Recognition of the ribonuclease P protein by a helical minibinder

A tyrosine lay at the heart of this site on the protein component of ribonuclease P from Bacillota. It belonged to a helix rich in basic residues, with strands and positively charged loops nearby. The binder was a 90-residue helical miniprotein.

Target sequence: MKKTYVIKQNHEFRRLYHRGKSVANRYLVLYCLKNRLGHNRLGLTVSAKYGCAVERNRAKRLFREAYRLHEAEFKPGFDFVLVARARMQGASCADVEKALLKAARDLHVVQDVKEGMNG

Starting binder sequence: MSESQRSLEAFRRSFRDFDEQFDSLSVEEQKEQLAVLLRGLFALSKDEEDRRAARRLLRKAEKAKSEEEVERVFDAFMELYPQVAAEVLD

The binder's first and fourth helices met the target helix around that tyrosine, Y17, and its neighbors R14 and H18. The start of its third helix faced target K49, and its tail reached the strands near target V29 and R85. All structures and binding outcomes here were computed, and none was measured in the laboratory. Each variant was built on the best design so far, called the reference, and compared with it. Replacements always refer to the binder.

1. For the F15L and E87N variant, predicted binding deteriorated sharply. In the binder's first helix, F15 had rested against target R14, Y17 and H18, whereas leucine reached only H18. N87 gained a hydrogen bond to target R85, but binder M78, P82 and D90 each lost some packing. The broad aromatic ring probably filled this space better than leucine, although the replacements were not tested separately. The starting design remained the reference.

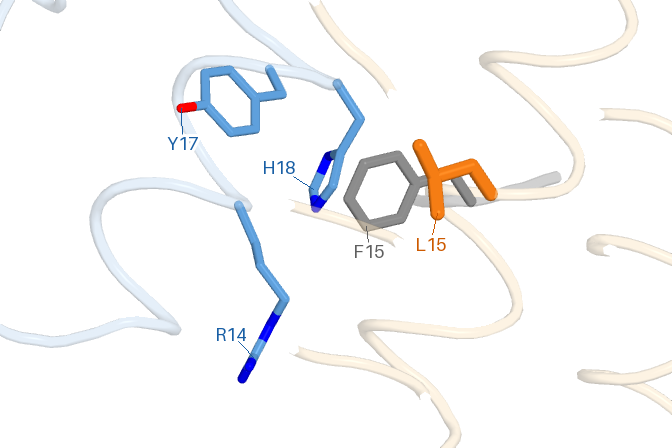
F15L beside target R14, Y17 and H18, with the old side chain in gray, the new one in orange and target residues in blue. In every panel, a dashed line is a polar contact in that particular model; some don't hold up in repeat predictions, and the text doesn't count them.

2. The prediction was that D75N and P82A strengthened binding. Both lay in the fourth helix. D75 had hydrogen-bonded to target N10, while asparagine packed against N10 and hydrogen-bonded to R14. Alanine kept the proline's contact with target Y17 but gave up T45 and V83. Binder R12 also engaged target H18, and binder E49 met target K49. Removing proline may have let the helix settle more favorably, but either replacement could have supplied the gain. Both were carried into the new reference.

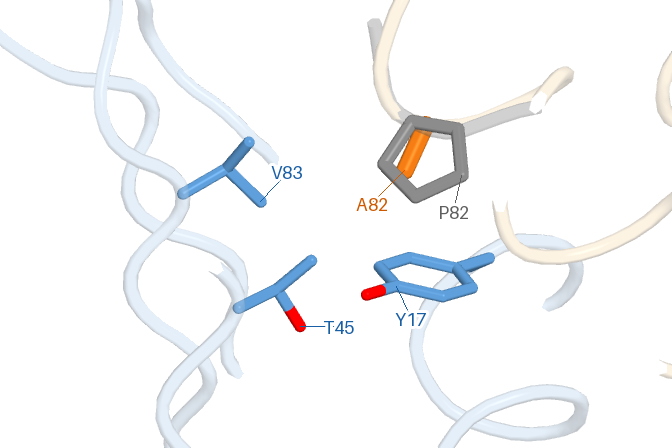
P82A with target Y17, T45 and V83.

3. Two changes were made near the end of the fourth helix, A85L and A86L. The predicted outcome was a steep decline. Binder A85 had only grazed target Y31, and binder A86 had lain at the edge of contact with target V29 and R85. With the leucines, the binder could no longer be placed reliably. Sparse contact need not mean spare room, and the larger side chains may have held the helix off the strands. Neither was kept.

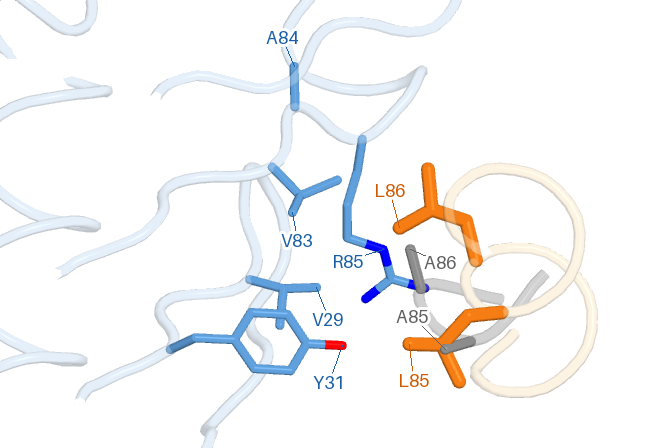
A85L and A86L with target V29, Y31, V83, A84 and R85.

4. With E49F and Q83F in place, the reference was predicted to remain the better binder. F49, in the third helix, lay against target K49 as the glutamate had. Q83 had hydrogen-bonded to target S47 and touched K49, while phenylalanine spread over target V46, S47, V83 and A84. That hydrogen bond was lost, along with a salt bridge from binder E87 to target K49. The wider nonpolar contact apparently did not repay these polar losses, and the variant was set aside.

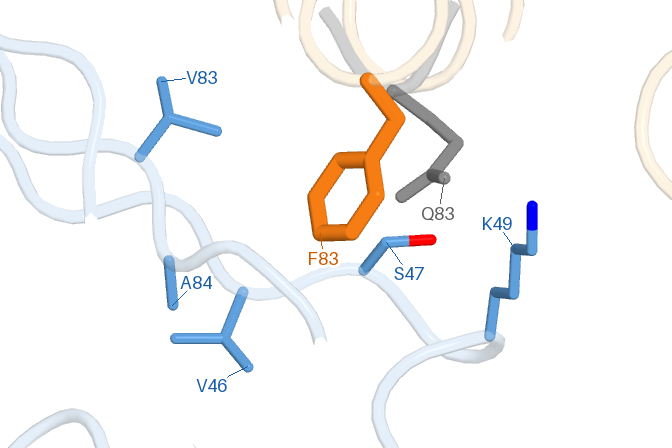
Q83F with target V46, S47, K49, V83 and A84.

5. For the E49F and L89M variant, predicted binding improved. F49 again packed against target K49. In the binder's tail, L89 had touched only target V29, but methionine covered A24, V29 and Y31, and its backbone hydrogen-bonded to target R85. A long, flexible, nonpolar side chain plausibly suited this strand surface. The new contacts pointed to M89, though its effect was not separated from that of F49. This variant became the reference.

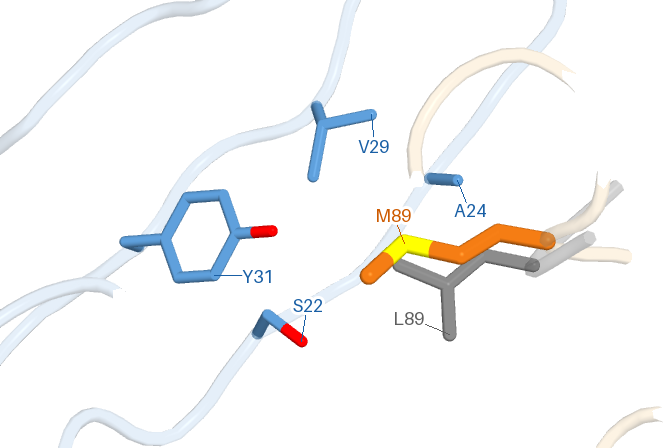
L89M with target S22, A24, V29 and Y31.

6. The expectation was that E20Y and A85L greatly weakened binding. E20, in the first helix, had formed a salt bridge with target R19, which also lay close to the positive charge of binder R16. Tyrosine could not offset those charges, while leucine again added bulk near target Y31. Either could explain why no dependable arrangement of the complex emerged. The reference was retained.

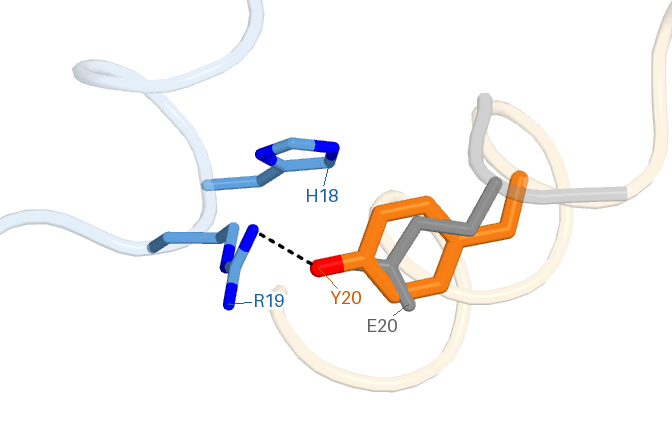
E20Y with target H18 and R19.

7. The binder received R12Y and Q83I, and the computed result was a large decline. R12, in the first helix, had hydrogen-bonded to the backbone of target Y17, H18 and G20. Arginine suits the exposed carbonyls at the end of a helix, and a tyrosine hydroxyl could hardly serve them all. Isoleucine, for its part, could not make Q83's hydrogen bond to target S47. The binding position became uncertain, leaving the blame unassigned, and neither replacement was adopted.

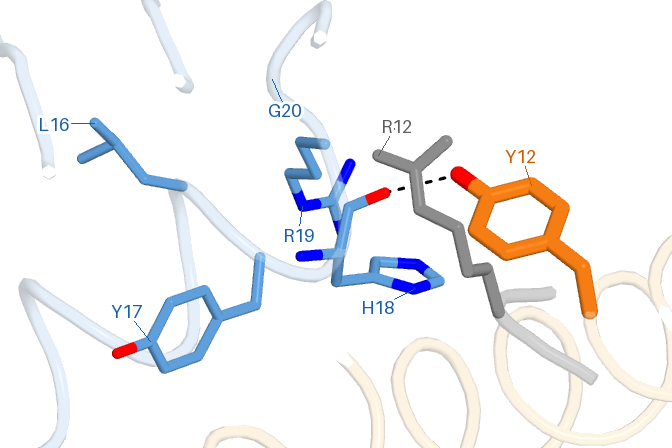
R12Y with target L16, Y17, H18, R19 and G20.

8. Against a variant bearing R16Q and A82Y, the reference was predicted to be much the better binder, and it stayed in place. Binder R16 had hydrogen-bonded to the backbone of target H18 and packed against H18 and R19. Glutamine removed a like-charge pairing with R19 but also shortened the side chain's reach. A82 had sat directly against target Y17, where another ring may have had no room. The complex was too poorly defined to distinguish these explanations.

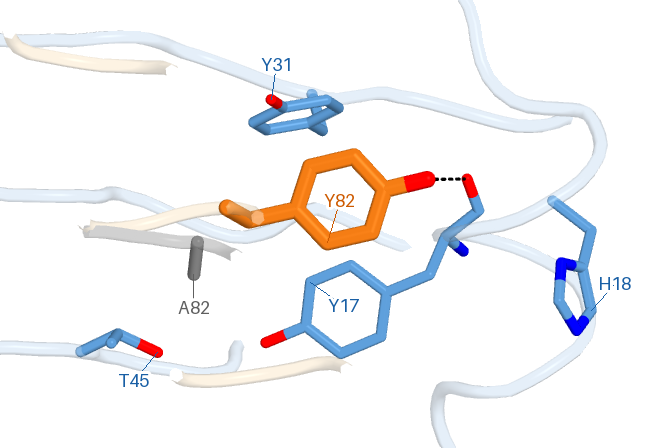
A82Y with target Y17, H18, Y31 and T45.

9. For the D19E and M89L variant, modelled binding deteriorated severely, and no reliable complex was found. D19, in the first helix, had packed against target R14 and H18, forming a salt bridge with the former and a hydrogen bond with the latter. Glutamate kept the charge but extended it by one carbon. Leucine at binder position 89 had allowed a defined complex in earlier designs, so suspicion fell mainly on the longer acid. The reference stood.

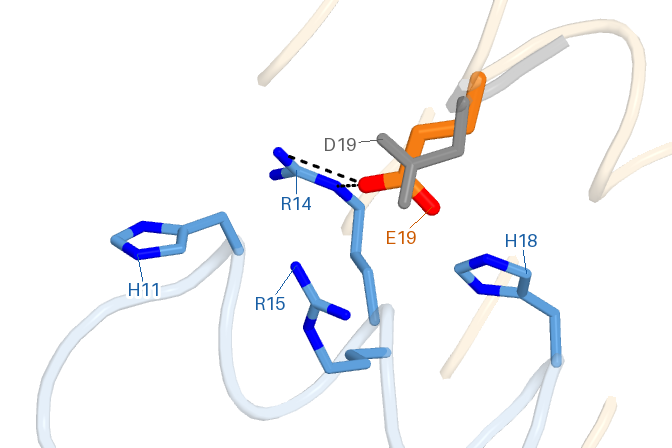
D19E with target H11, R14, R15 and H18.

10. The calculation indicated that D19I and D47N weakened binding greatly. Isoleucine offered neither a charge for target R14 nor a hydrogen-bond partner for H18. D47, in the binder loop before the third helix, had formed a salt bridge with target K49, which neutral asparagine could not reproduce. The binder found no convincing position, perhaps because it had lost acids at separate parts of a basic surface. Both replacements were discarded.

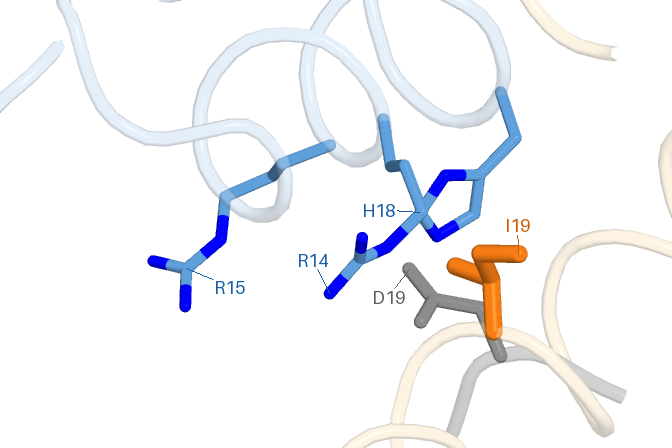
D19I with target R14, R15 and H18.

11. The changes D19Q and D47E were made, and the predicted outcome was a marked decline, with no trustworthy placement of the binder. Glutamate preserved the charge that had paired with target K49, though on a longer arm. Glutamine could still form hydrogen bonds but was neutral and longer than D19. Polarity alone may have been insufficient beside target R14 and H18, although D47E could also have contributed. The reference was unchanged.

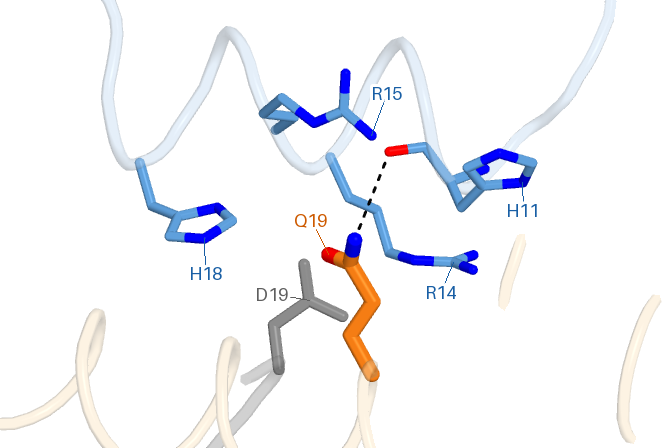
D19Q with target H11, R14, R15 and H18.

12. With E71M and F74L introduced, the reference was expected to remain far ahead in binding. Both fourth-helix residues had engaged target R14, E71 through a salt bridge and F74 through packing. Methionine scarcely reached the arginine, while leucine still lay against it. Despite some new packing elsewhere, binder F15 lost target Y17, and binder A86 lost its backbone hydrogen bond to target R85. Weaker support around R14 may have shifted the wider interface. Neither replacement was retained.

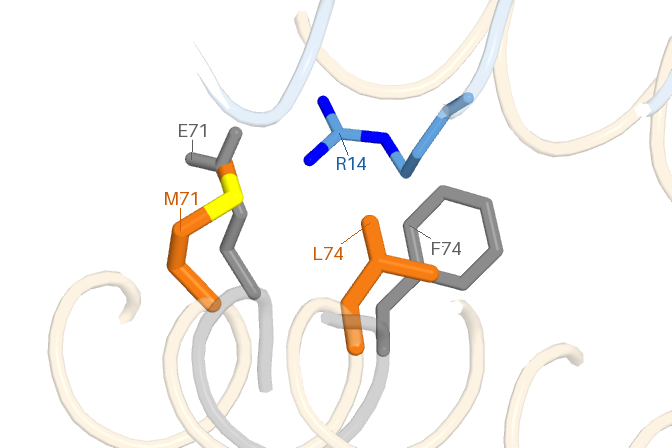
F74L and E71M with target R14.

13. For the R12I and E87R variant, predicted binding fell steeply, and the binder's position was unresolved. Isoleucine had no side-chain donors to replace R12's hydrogen bonds to the backbone of target Y17, H18 and G20. In the fourth helix, arginine put a positive charge where E87 had formed a salt bridge with target K49. Both were plausible liabilities, and the reference was kept.

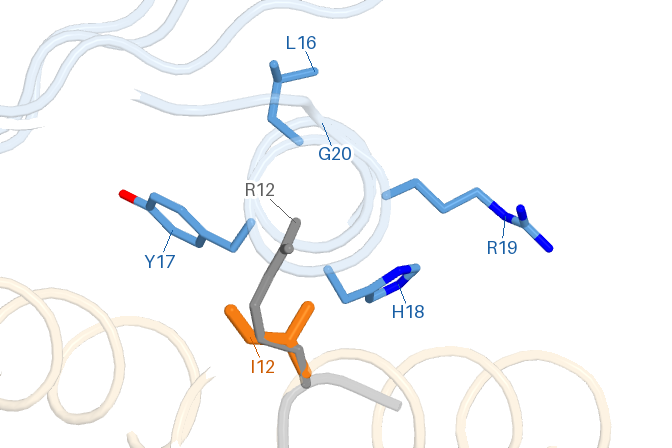
R12I with target L16, Y17, H18, R19 and G20, the variant laid onto the earlier design's pose.

14. The forecast was that D50V and E87V substantially weakened binding. D50, in the third helix, and E87 had both formed salt bridges with target K49. V50 made no lasting contact, and V87 merely brushed target R85. Binder M89 also shifted from target A24 and Y31 toward S22. Short nonpolar side chains seemed poor substitutes for acids around the lysine, and the variant was dropped.

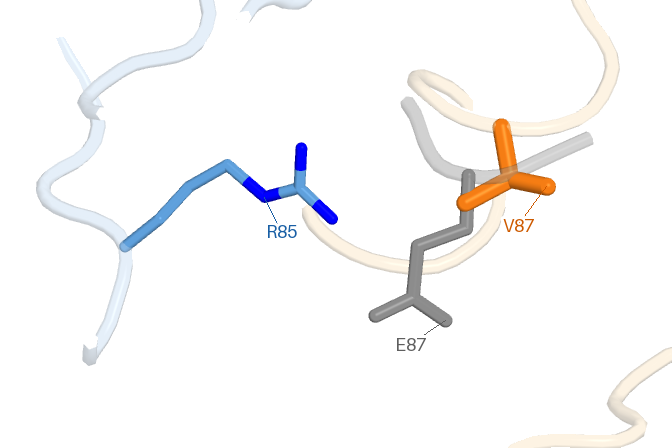
E87V with target R85, the old binder laid onto the new pose.

15. The replacements D19N and A86Y were made, and the modelled outcome was a large decline, with no well-defined complex. Asparagine matched D19 in size but lacked its charge for target R14. Binder A86 had lain close enough to target R85 for a backbone hydrogen bond, an approach that tyrosine may have obstructed. Every replacement of D19 had now accompanied a severe predicted loss, though always alongside another change. The reference stood.

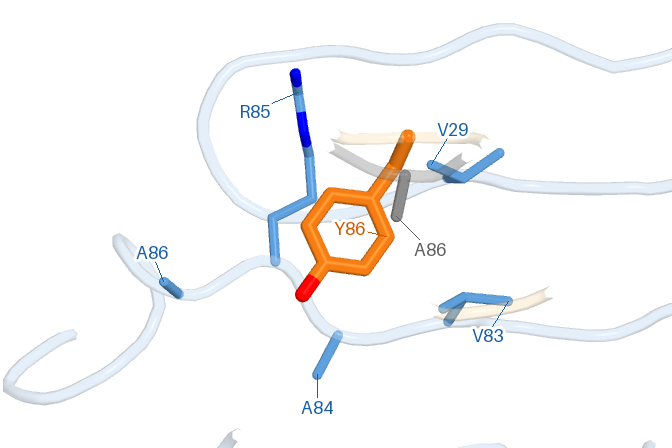
A86Y with target V29, V83, A84, R85 and A86, the variant laid onto the earlier design's pose.

16. When E71D and M89N were introduced, the reference remained the better binder by prediction. The shorter aspartate hardly reached target R14, so the salt bridge was lost although the charge was kept. Small, polar N89 gave up methionine's hold on target A24, V29 and Y31. Binder E87 exchanged its salt bridge with target K49 for one with R85. Reach probably mattered at both replaced positions, and neither change was carried forward.

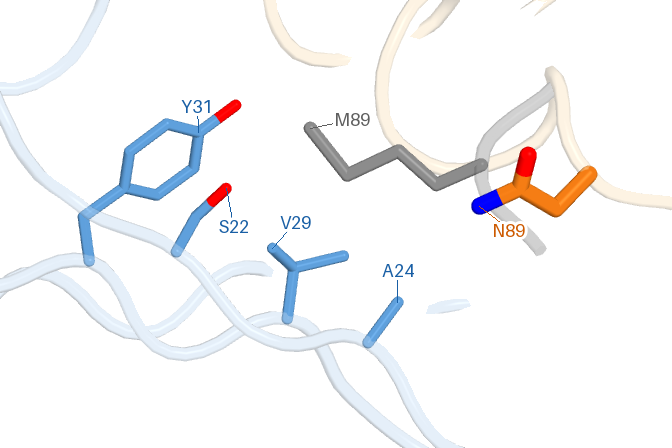
M89N with target S22, A24, V29 and Y31.

17. For the E87Q and M89H variant, computed binding deteriorated. Neutral glutamine lost the salt bridge with target K49 and only skimmed K49 and R85. Histidine still touched target A24 but no longer V29 or Y31, perhaps because a rigid, polar ring could not follow the surface as methionine had. Either loss could have accounted for the result, and the reference was retained.

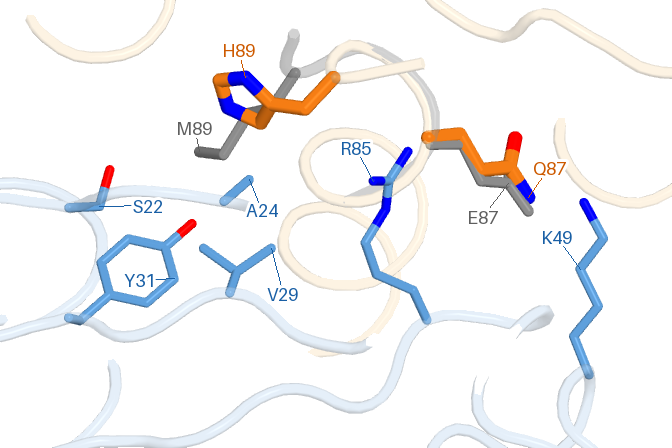
M89H and E87Q with target S22, A24, V29, Y31, K49 and R85.

18. The prediction was that M78N and Q83F weakened binding. M78, in the fourth helix, had stretched across target N10, F13, R14 and Y17. Asparagine hydrogen-bonded to the N10 backbone and still touched R14, but left both aromatic residues. F83 packed against target S47 and K49 without glutamine's hydrogen bond, and binder A86 lost its backbone bond to target R85. Poorer aromatic coverage and lost hydrogen bonds may both have contributed. The variant was not adopted.

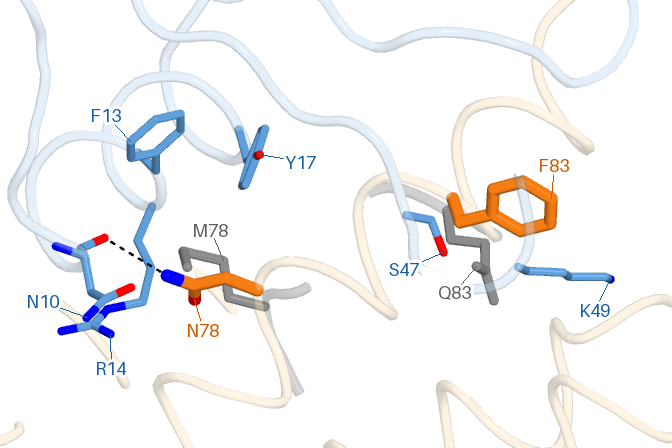
M78N and Q83F with target N10, F13, R14, Y17, S47 and K49.

The best design overall was variant 5, which carried E49F, D75N, P82A and L89M. It was predicted to bind far better than the starting design, and its interface was modelled with confidence.

Final binder sequence: MSESQRSLEAFRRSFRDFDEQFDSLSVEEQKEQLAVLLRGLFALSKDEFDRRAARRLLRKAEKAKSEEEVERVFNAFMELYAQVAAEVMD

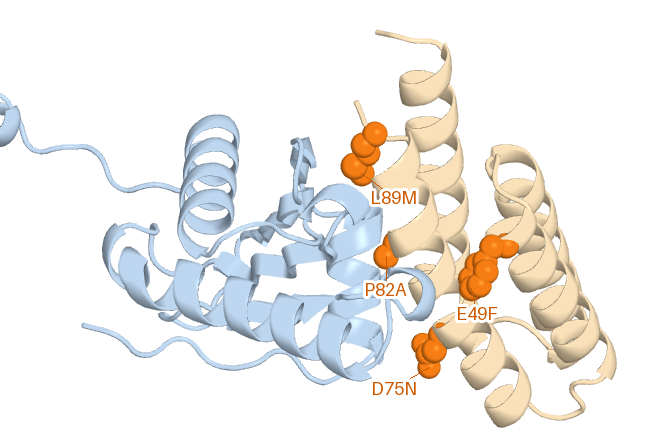
The final complex, with the target in pale blue, the binder in pale orange and the side chains that differ from the start as orange spheres.

Because replacements came in pairs, the preferences at single positions remained inferences. Along the target helix, the predictions favored nonpolar cover for Y17 from binder F15, M78, Y81 and a small A82. They favored aspartate at binder position 19, between target R14 and H18, with E71, F74 and N75 further enclosing R14. At the helix end, binder R12 and R16 donated hydrogen bonds to the target backbone, and binder E20 paired with target R19.

Around target K49, the predictions favored the binder acids D47, D50 and E87, with F49 alongside and Q83 hydrogen-bonding to target S47. On the strands, they favored a flexible methionine at binder position 89 over target A24, V29 and Y31. The changes they disfavored were neutralizing or resizing the acids that met target R14 and K49, removing the arginines at the helix end, placing polar residues at binder positions 78 and 89, and adding bulk at binder positions 82, 85 and 86.